Side-chain swaps in a minibinder against a Sphingopyxis HotDog domain protein

The target was an acyl-CoA thioesterase-like N-terminal HotDog domain-containing protein from an unclassified Sphingopyxis, possibly a single domain of it. Its site combined a strand available for backbone pairing with neighboring helices and loops.

Target sequence: MNKPFPTGDILAHSPFAAFLGVEMDESDGAHLYRLVERERLVGNVQLPALHGGAIAAFLELCCAAELARVAGLHTPPRPISINLQYIASAGPVPTFSKPQVRRIGRRVAVVHGEAWQLGPDKPICAAQCEFRI

Starting 66-residue minibinder: DDDDDDEDDIKRPLFIIAAGLANAKPGSSVNLKMPPTKEQIEKMVAKLSKDQKKIYKKFKKKLMKQ

Here is the predicted structure of the unmutated complex.
């Protein structure tokens, strides 16, 4: 049985993505990113590690990965700016995103990502990322 | 390839984690200029509570062990 989607993308070669627990699934013809690891950051502290820090990192990583896939980049694009909007509280369950590349210009690309846990109509956080290309 | 790139592999996740810890309330927004400077990271970390600083330090320690 093949596992075609981990090879060749920047997530498979990112130690930080592996550390955080970020995966990409393309089984329905879409590219769905998932954050599955929650205990890596914090263990037993009261403030959950999955909260805004992990979600922000997740969105930056998946926006970068989606841009690299769409634009055929062989190295991770470097962010110029990340605008984050926190919409709802995150629970201790997997988080998902389907980033959208909004623009690919000469030097800069713009990618929009929304994170959700209960469906894409109920986002918990949104990011607009600008990357140098 | 050079030292700046290696430092970005550490500073970038640290900055993003700190910003998320400091700003993760519904209705909050934050704009992060990348790559972060030491000053930007220090400013963001200064906004963290004592408990949040403990989380940040544990993350930093684990990240640097990779």
């Amino acid at each position: 049985m093949n596992k075609p989607f981990p090879t060749g993308d920047i997530l498979a070669h990112s130690p930080f993505a592996a550390f955080l627990g970020v995966e990409m699934d393309e089984s329905d013809g879409a590219h769905l990113y998932r954050l599955v690891e929650r205990e890596r950051l914090v263990g037993n502290v009261q403030l959950p590690a999955l909260h805004g820090g992990a979600i922000a990192a997740f969105l930056e990583l998946c926006c970068a990965a989606e841009l690299a896939r769409v634009a055929g980049l062989h190295t991770p694009p470097r962010p110029i700016s990340i605008n984050l909007q926190y919409i709802a509280s995150a629970g201790p369950v997997p988080t998902f995103s389907k980033p959208q590349v909004r623009r690919i210009g000469r030097r800069v690309a713009v990618v929009h990502g929304e994170a959700w846990q209960l469906g894409p109509d109920k986002p918990i956080c949104a990011a607009q990322c600008e990357f140098r290309i | 390839d050079d030292d700046d790139d290696d430092e970005d592999d550490i500073k970038r996740p640290l900055f993003i984690i700190a910003a998320g810890l400091a700003n993760a309330k519904p209705g909050s927004s934050v704009n992060l200029k990348m790559p972060p400077t030491k000053e930007q990271i220090e400013k963001m970390v200064a906004k963290l509570s004592k408990d949040q600083k403990k989380i940040y330090k544990k993350f930093k320690k684990k990240l640097m062990k990779q």

All structures and binding outcomes described here were computed, and none was measured experimentally.

In the starting model, the binder's strand formed backbone hydrogen bonds with target Ile80, Ile82, Leu84 and Tyr86. Its first helix set Ile16 against target Ala56, Ala57, Glu60 and Ile82, while its third helix covered target Phe16 and Phe19. Each mutant carried swaps in the binder and was compared with the reference, the best design up to that point.

1. I55L+K62W+Q66F left predicted affinity essentially unchanged. In the third helix, Leu55 settled against target Val45 and Ala49, while Trp62 kept the lysine's contact with target Phe19 but lost its hydrogen bond to the Arg40 backbone. The binder's last residue moved from target Phe19 to Pro15. These gains and losses may have cancelled, and the starting design remained the reference.

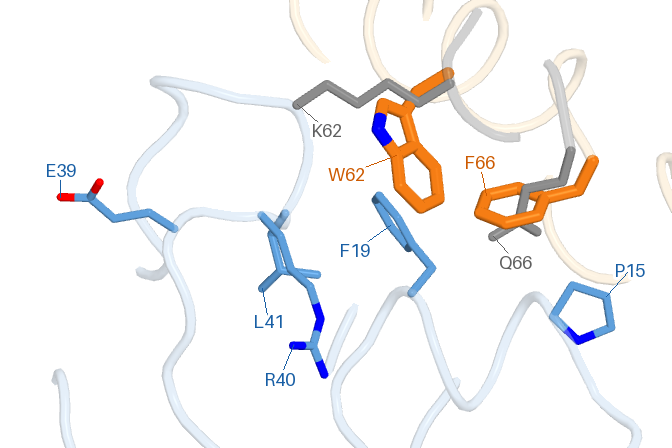
K62W and Q66F near target Pro15, Phe19 and Arg40, with old side chains in gray, new ones in orange and target residues in blue. Here and below, any dashes link polar atoms that lie close in one sampled model; some don't hold up in repeat predictions, and the text doesn't count them.

2. K25V+I55M+K62L was neither favored nor disfavored by the calculation. Binder loop residue 25 still only grazed target Tyr86, and Met55 rested on target Ala49. Leu62 stayed on target Phe19 without bonding to Arg40, again suggesting that this hydrogen bond was dispensable.

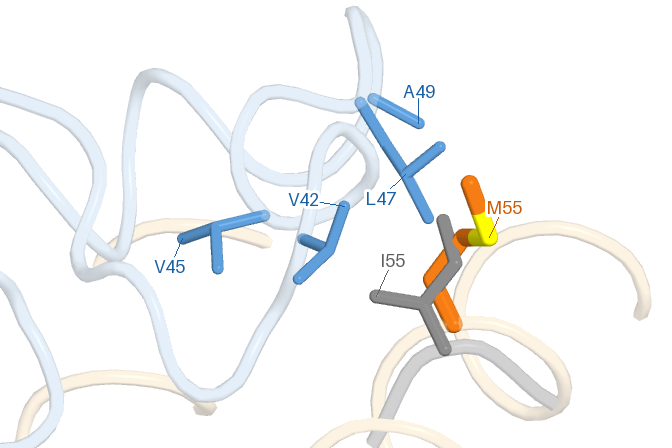
I55M beside target Val42, Val45, Leu47 and Ala49.

3. I17V+S29V made no appreciable difference to predicted affinity. Val17, in the first helix, lay on target Gly53 as the longer isoleucine had. In the strand, Val29 met target Gln85 as serine had, so that contact apparently did not require a hydroxyl.

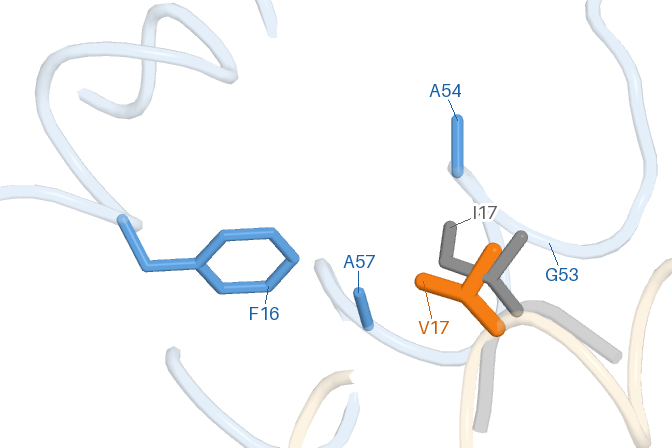
I17V with target Phe16, Gly53, Ala54 and Ala57.

4. I17Y+K25F+P35H+Q52P was strongly disfavored by the calculation. The binder could not be placed reliably, leaving no new contacts to interpret. Tyrosine may have been too bulky where Ile17 had faced target Gly53, and Pro52 may have distorted the binder's third helix, but neither swap was tested alone.

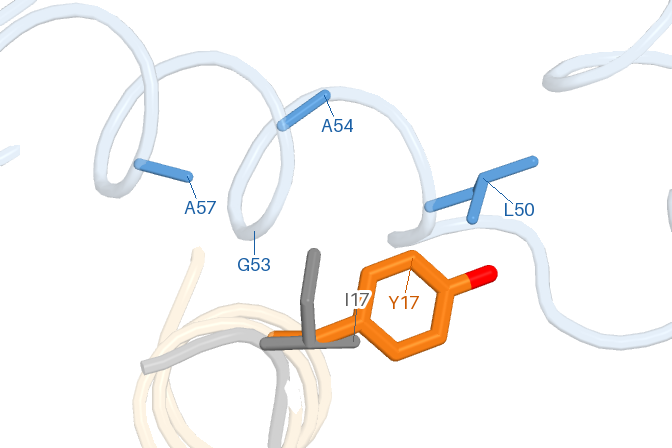
I17Y and target Leu50, Gly53, Ala54 and Ala57.

5. I16T+L32F+I55F+F59K was predicted to destabilize the complex severely, and its binding geometry was uncertain. Threonine shortened the side chain that had spanned the target's helix and Ile82, while lysine put a charge where Phe59 had met target Phe16 and Phe19. Loss of nonpolar packing was a plausible cause, although the new phenylalanines could also have contributed.

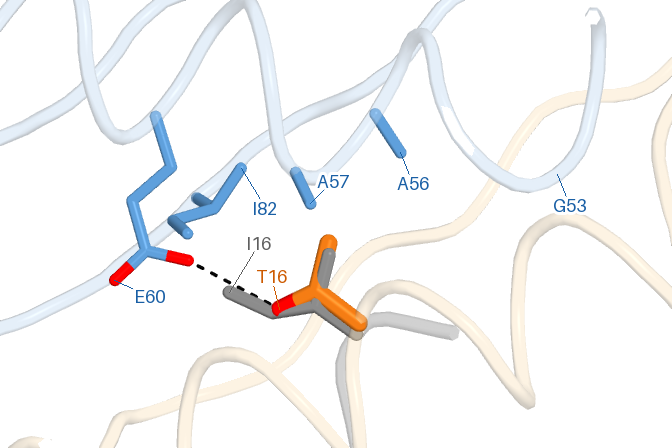
I16T among target Ala56, Ala57, Glu60 and Ile82.

6. With G27L+M34W, predicted affinity was lower. Both strand positions kept their backbone hydrogen bonds, and Trp34 added target Ser81 to the methionine's contacts with Pro79, Ile80 and Ile82. However, binder Ile16 lost target Ile82, and binder Pro26 lost target Ile87. The larger side chains may have displaced their neighbors.

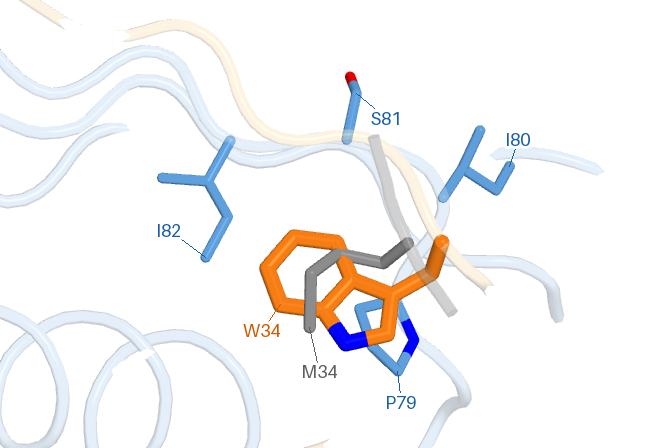
M34W alongside target Pro79, Ile80, Ser81 and Ile82.

7. I17E+P26L+L32Y+K62N gave far lower predicted affinity, with no dependable model of the complex. Glutamate placed a charge where Ile17 had covered target Gly53, and leucine replaced the rigid loop proline that had touched target Ile87 and Ala88. Either could have been costly, but the effects of the swaps could not be separated.

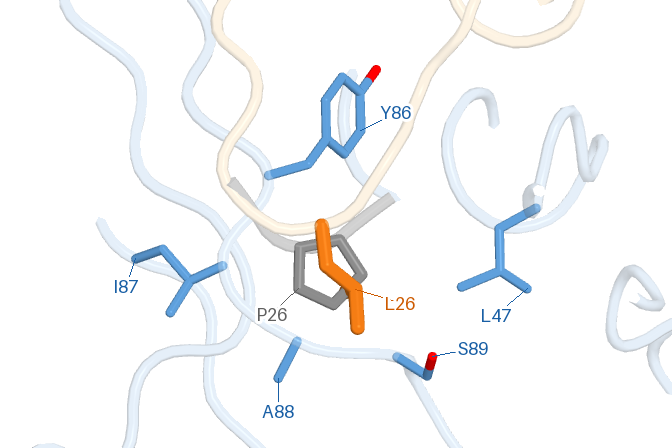
P26L near target Tyr86, Ile87, Ala88 and Ser89.

8. P13W+K58E was predicted to stabilize the complex and became the reference. Pro13 had contacted only target Phe16, whereas Trp13 also reached Glu60 and Leu61, and binder Leu63 now joined the packing on Phe16. Residue 58 in the third helix remained peripheral, brushing target Gly43 and Leu47 instead of Val45. The gain could have come from broader packing, removal of a proline from the first helix, or the charge reversal.

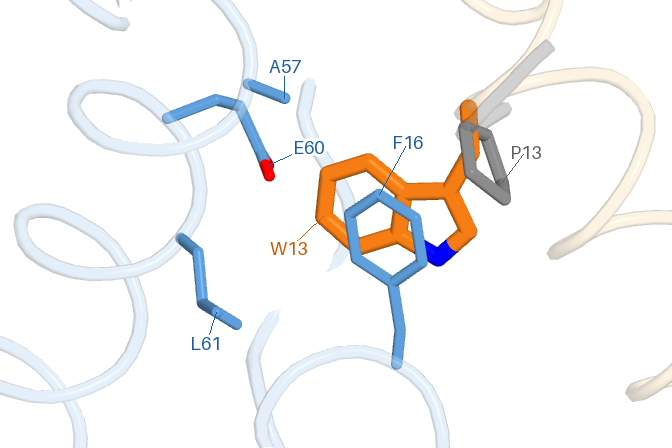
P13W with target Phe16, Ala57, Glu60 and Leu61.

9. W13L+N31Y+L32K was heavily disfavored by the calculation. Leu13 retained only target Phe16. In the strand, Tyr31 gained packing on target Ser81 and Asn83, and Lys32 kept its backbone bond to target Ile82, but binder Ile16 and Met34 both lost contact with Ile82. A lysine beside this nonpolar cluster may have disrupted it.

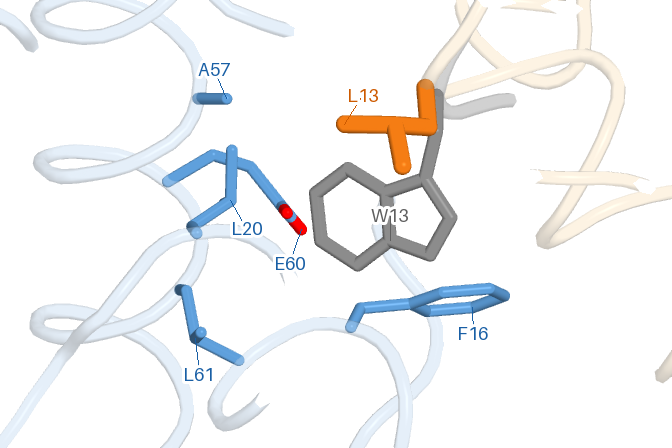
W13L facing target Phe16, Leu20, Glu60 and Leu61.

10. For G20D+N23Q+S28D, predicted affinity fell sharply. Gly20 in the first helix had only skimmed the target, whereas Asp20 pressed against Gly52, Gly53 and Ala56 and hydrogen-bonded to Tyr86 and the backbone of target residues 54 to 56. Binder Gln23 also met Tyr86, and Asp28 preserved the strand pairing. Burying a carboxylate may have cost more than the new bonds returned.

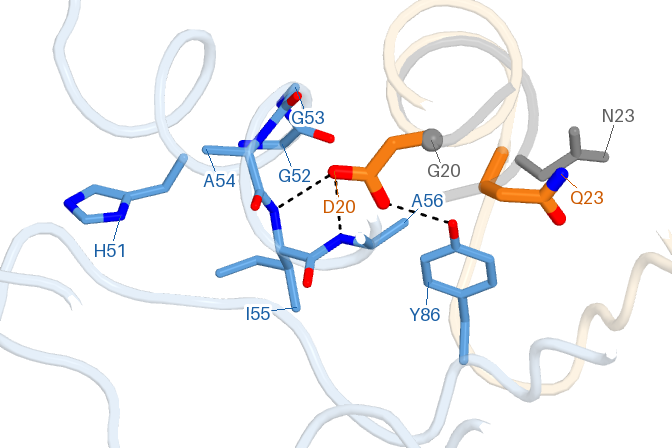
G20D and N23Q beside target Gly52, Gly53, Ala56 and Tyr86.

11. L21H+A24Y+E58H was predicted to destabilize the complex. His21 bonded to the backbone of target Gly53, and His58 reached target Val42. In the loop, Tyr24 extended the alanine's contacts to target His51 and Ile55 and bonded to the Ala90 backbone. Binder Ile17 lost target Gly53, as in the preceding mutant, suggesting that added bulk here shifted the first helix.

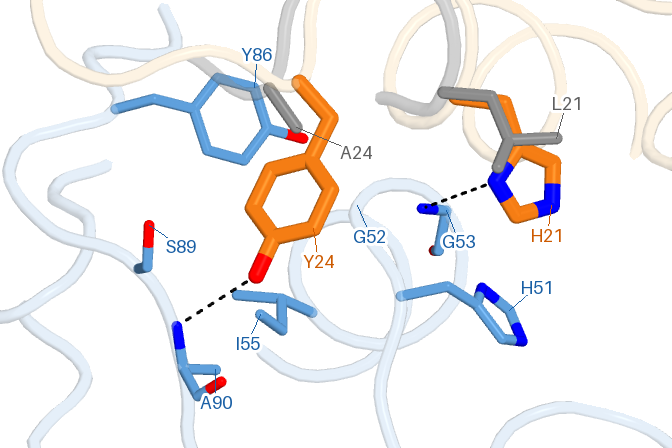
A24Y and L21H with target His51, Gly53, Tyr86 and Ala90.

12. W13H+S28G was about level with the reference in predicted affinity and was not retained. Gly28 preserved the backbone bond to target Tyr86, which needs no side chain. His13 kept target Phe16 but gave up Glu60 and Leu61, implying that the tryptophan's extra reach was not essential.

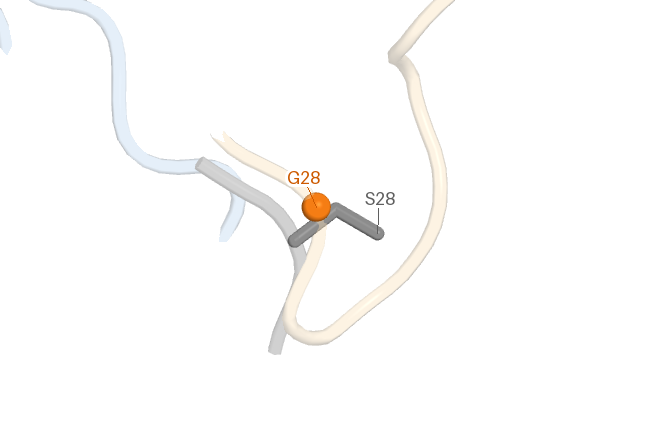
S28G in the binder, with no target residue near enough to be drawn.

13. R12S+M34F+K62F was favored by the calculation and was carried forward as the reference. Phe34 added target Ser81 to the methionine's contacts, and Phe62 spread from target Phe19 onto Pro15 and Phe16. Ser12 gave up the salt bridge that Arg12 had by then formed with target Glu60, while binder Asp5 gained one with target Arg78. Aromatic rings plausibly suited both nonpolar patches, although no single swap could be credited.

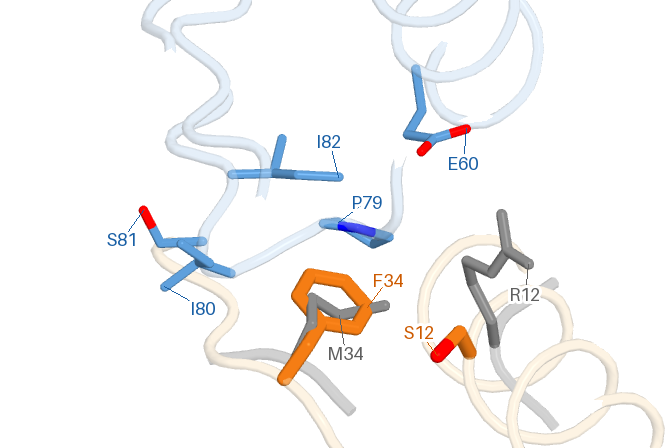
M34F and R12S near target Glu60, Pro79, Ile80 and Ile82.

14. W13K+I17V+A24G+F59V had higher predicted affinity and replaced the reference. Lys13 and Val59 each kept target Phe16 but shed the wider contacts of the aromatic residues they replaced. Val17 and Gly24 made only glancing contact with target Gly53 and Tyr86, respectively, while binder Pro26 gained target Ser89. The contacts, mostly losses, did not explain the improvement.

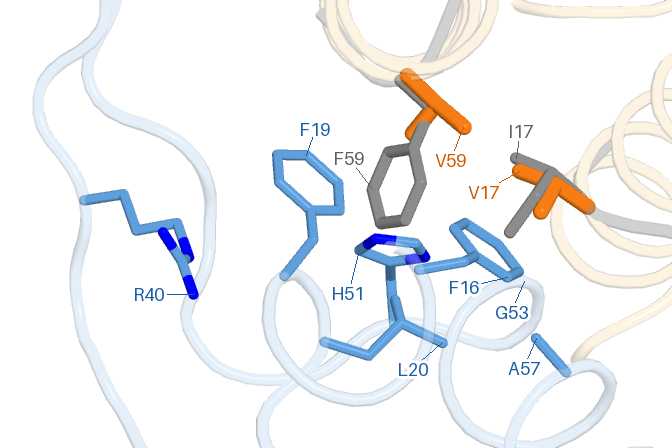
F59V and I17V with target Phe16, Phe19, His51 and Gly53.

15. The calculation disfavored I16R+V17N+N23M+V59I. Arg16 formed a salt bridge with target Glu60 but lost the isoleucine's contact with Ile82. Asn17 remained marginal, Met23 had no consistent partner, and Ile59 loosened from target Phe16. The new charge pair apparently did not make up for the lost nonpolar packing.

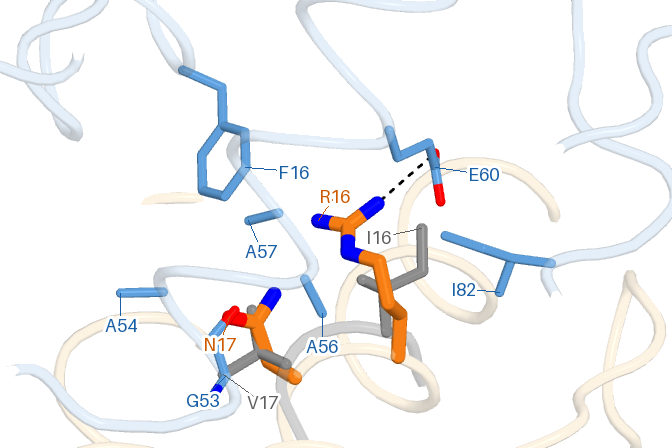
I16R and V17N among target Gly53, Ala57, Glu60 and Ile82.

16. V30F+E58V had a neutral effect on the predicted stability of the complex, so the reference stood. In the strand, Phe30 kept its backbone bond and packing with target Leu84 and added Tyr86. Val58 extended from target Val42 to Val45 and Leu47. The contacts did not reveal why this extra coverage brought no benefit.

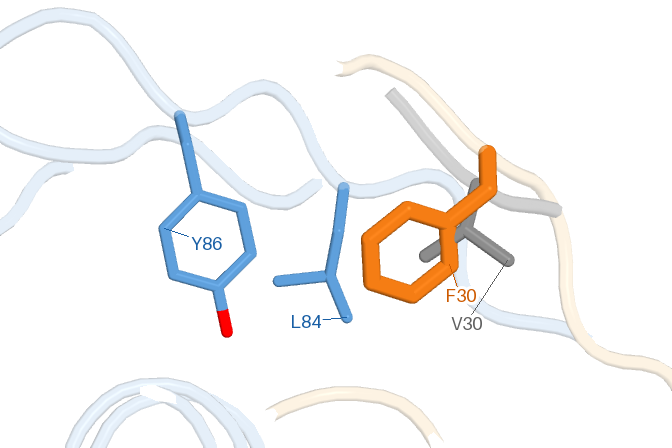
V30F beside target Leu84 and Tyr86.

17. After D5E+G24S, predicted affinity was much the same, and neither swap was kept. Glu5, early in the first helix, lost the aspartate's salt bridge to target Arg78. Ser24 made firmer contact with target Tyr86, while binder Pro26 left target Ser89. These changes were either minor or offset one another.

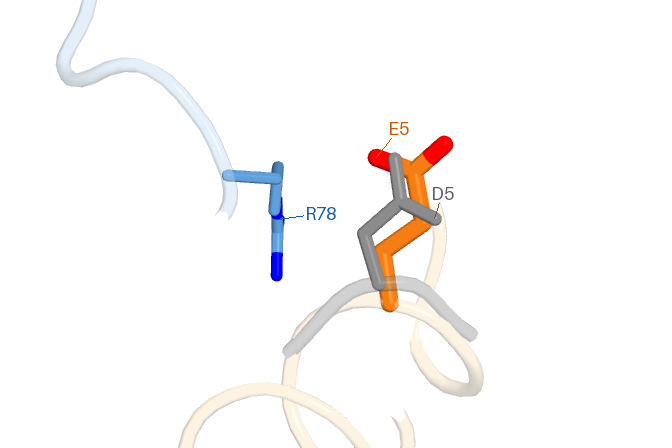
D5E and target Arg78.

18. G20A+E58D lowered predicted affinity. Ala20 touched the target as lightly as glycine had, but binder Ile16 lost target Ala57, and the shorter Asp58 no longer reached target Val42. The added methyl group may have nudged the first helix, although the loss at position 58 was an equally possible cause.

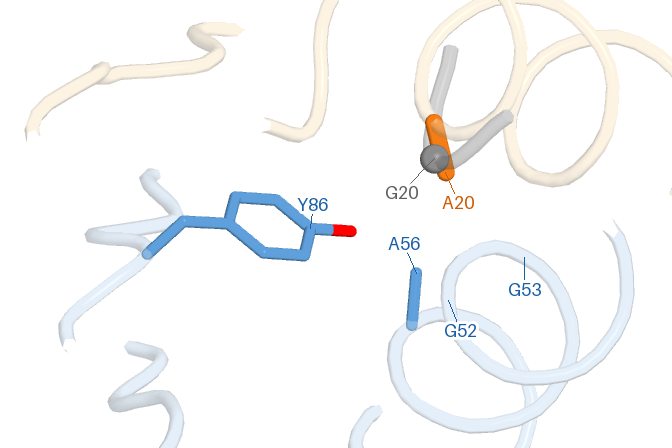
G20A facing target Gly52, Gly53, Ala56 and Tyr86.

19. L32W+K33E+F34W+L63E was predicted to destabilize the complex greatly. Trp32 gained packing on target Pro79 and Ile82, but binder Trp34 and Ile16 both lost Ile82, suggesting crowding along the strand. Glu33 stayed peripheral. In the third helix, Glu63 scarcely reached target Phe16 and Val59 lost it, consistent with a charge being poorly suited to that aromatic patch.

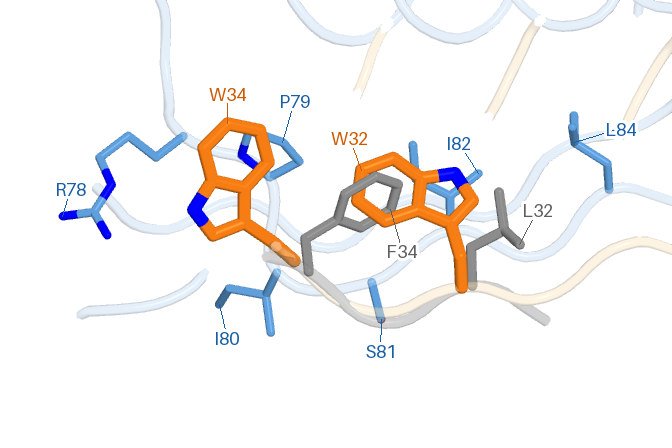
F34W and L32W alongside target Pro79, Ile80, Ser81 and Ile82.

The best design was mutant 14, which the calculation strongly favored over the starting design and whose interface was modelled with confidence. Relative to the start, it carried R12S+P13K+I17V+A24G+M34F+K58E+F59V+K62F.

Final sequence: DDDDDDEDDIKSKLFIVAAGLANGKPGSSVNLKFPPTKEQIEKMVAKLSKDQKKIYKEVKKFLMKQ

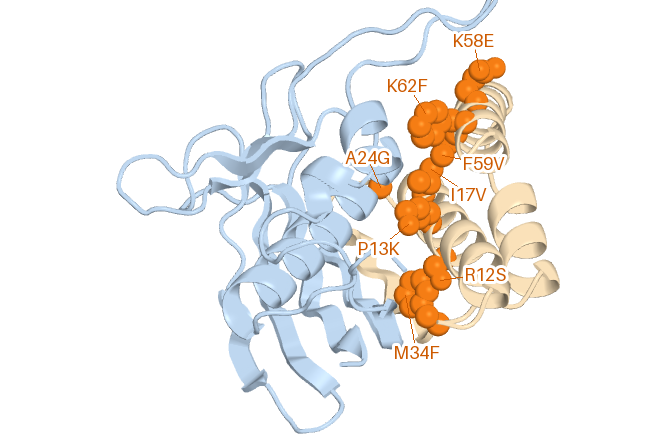
The whole final complex, with the target in pale blue, the binder in pale orange and side chains that differ from the start as orange spheres.

Taken together, the predictions favored a binder that paired its strand with target Ile80, Ile82, Leu84 and Tyr86 and covered the adjacent nonpolar surfaces. Around target Ile82, the preferred arrangement was binder Ile16, Leu32 and Phe34, and every mutant seen to lose the contact between Ile16 and Ile82 was disfavored. Over target Pro15, Phe16 and Phe19, it was an aromatic ring at binder position 62, supported by nonpolar Val59 and Leu63. Binder position 13 accepted tryptophan, histidine or lysine against Phe16.

Near target Gly52 and Gly53, the predictions favored compact binder residues: glycine at 20, glycine or serine at 24, and valine or isoleucine at 17. They disfavored mutants with bulk or charge in that region, polar replacements for Ile16, tryptophan at 34, or charges at 32, 59 or 63. Because swaps were always made in groups, these preferences remained inferences. Added hydrogen bonds, salt bridges or packing did not reliably raise predicted affinity, particularly when existing nonpolar contacts were lost.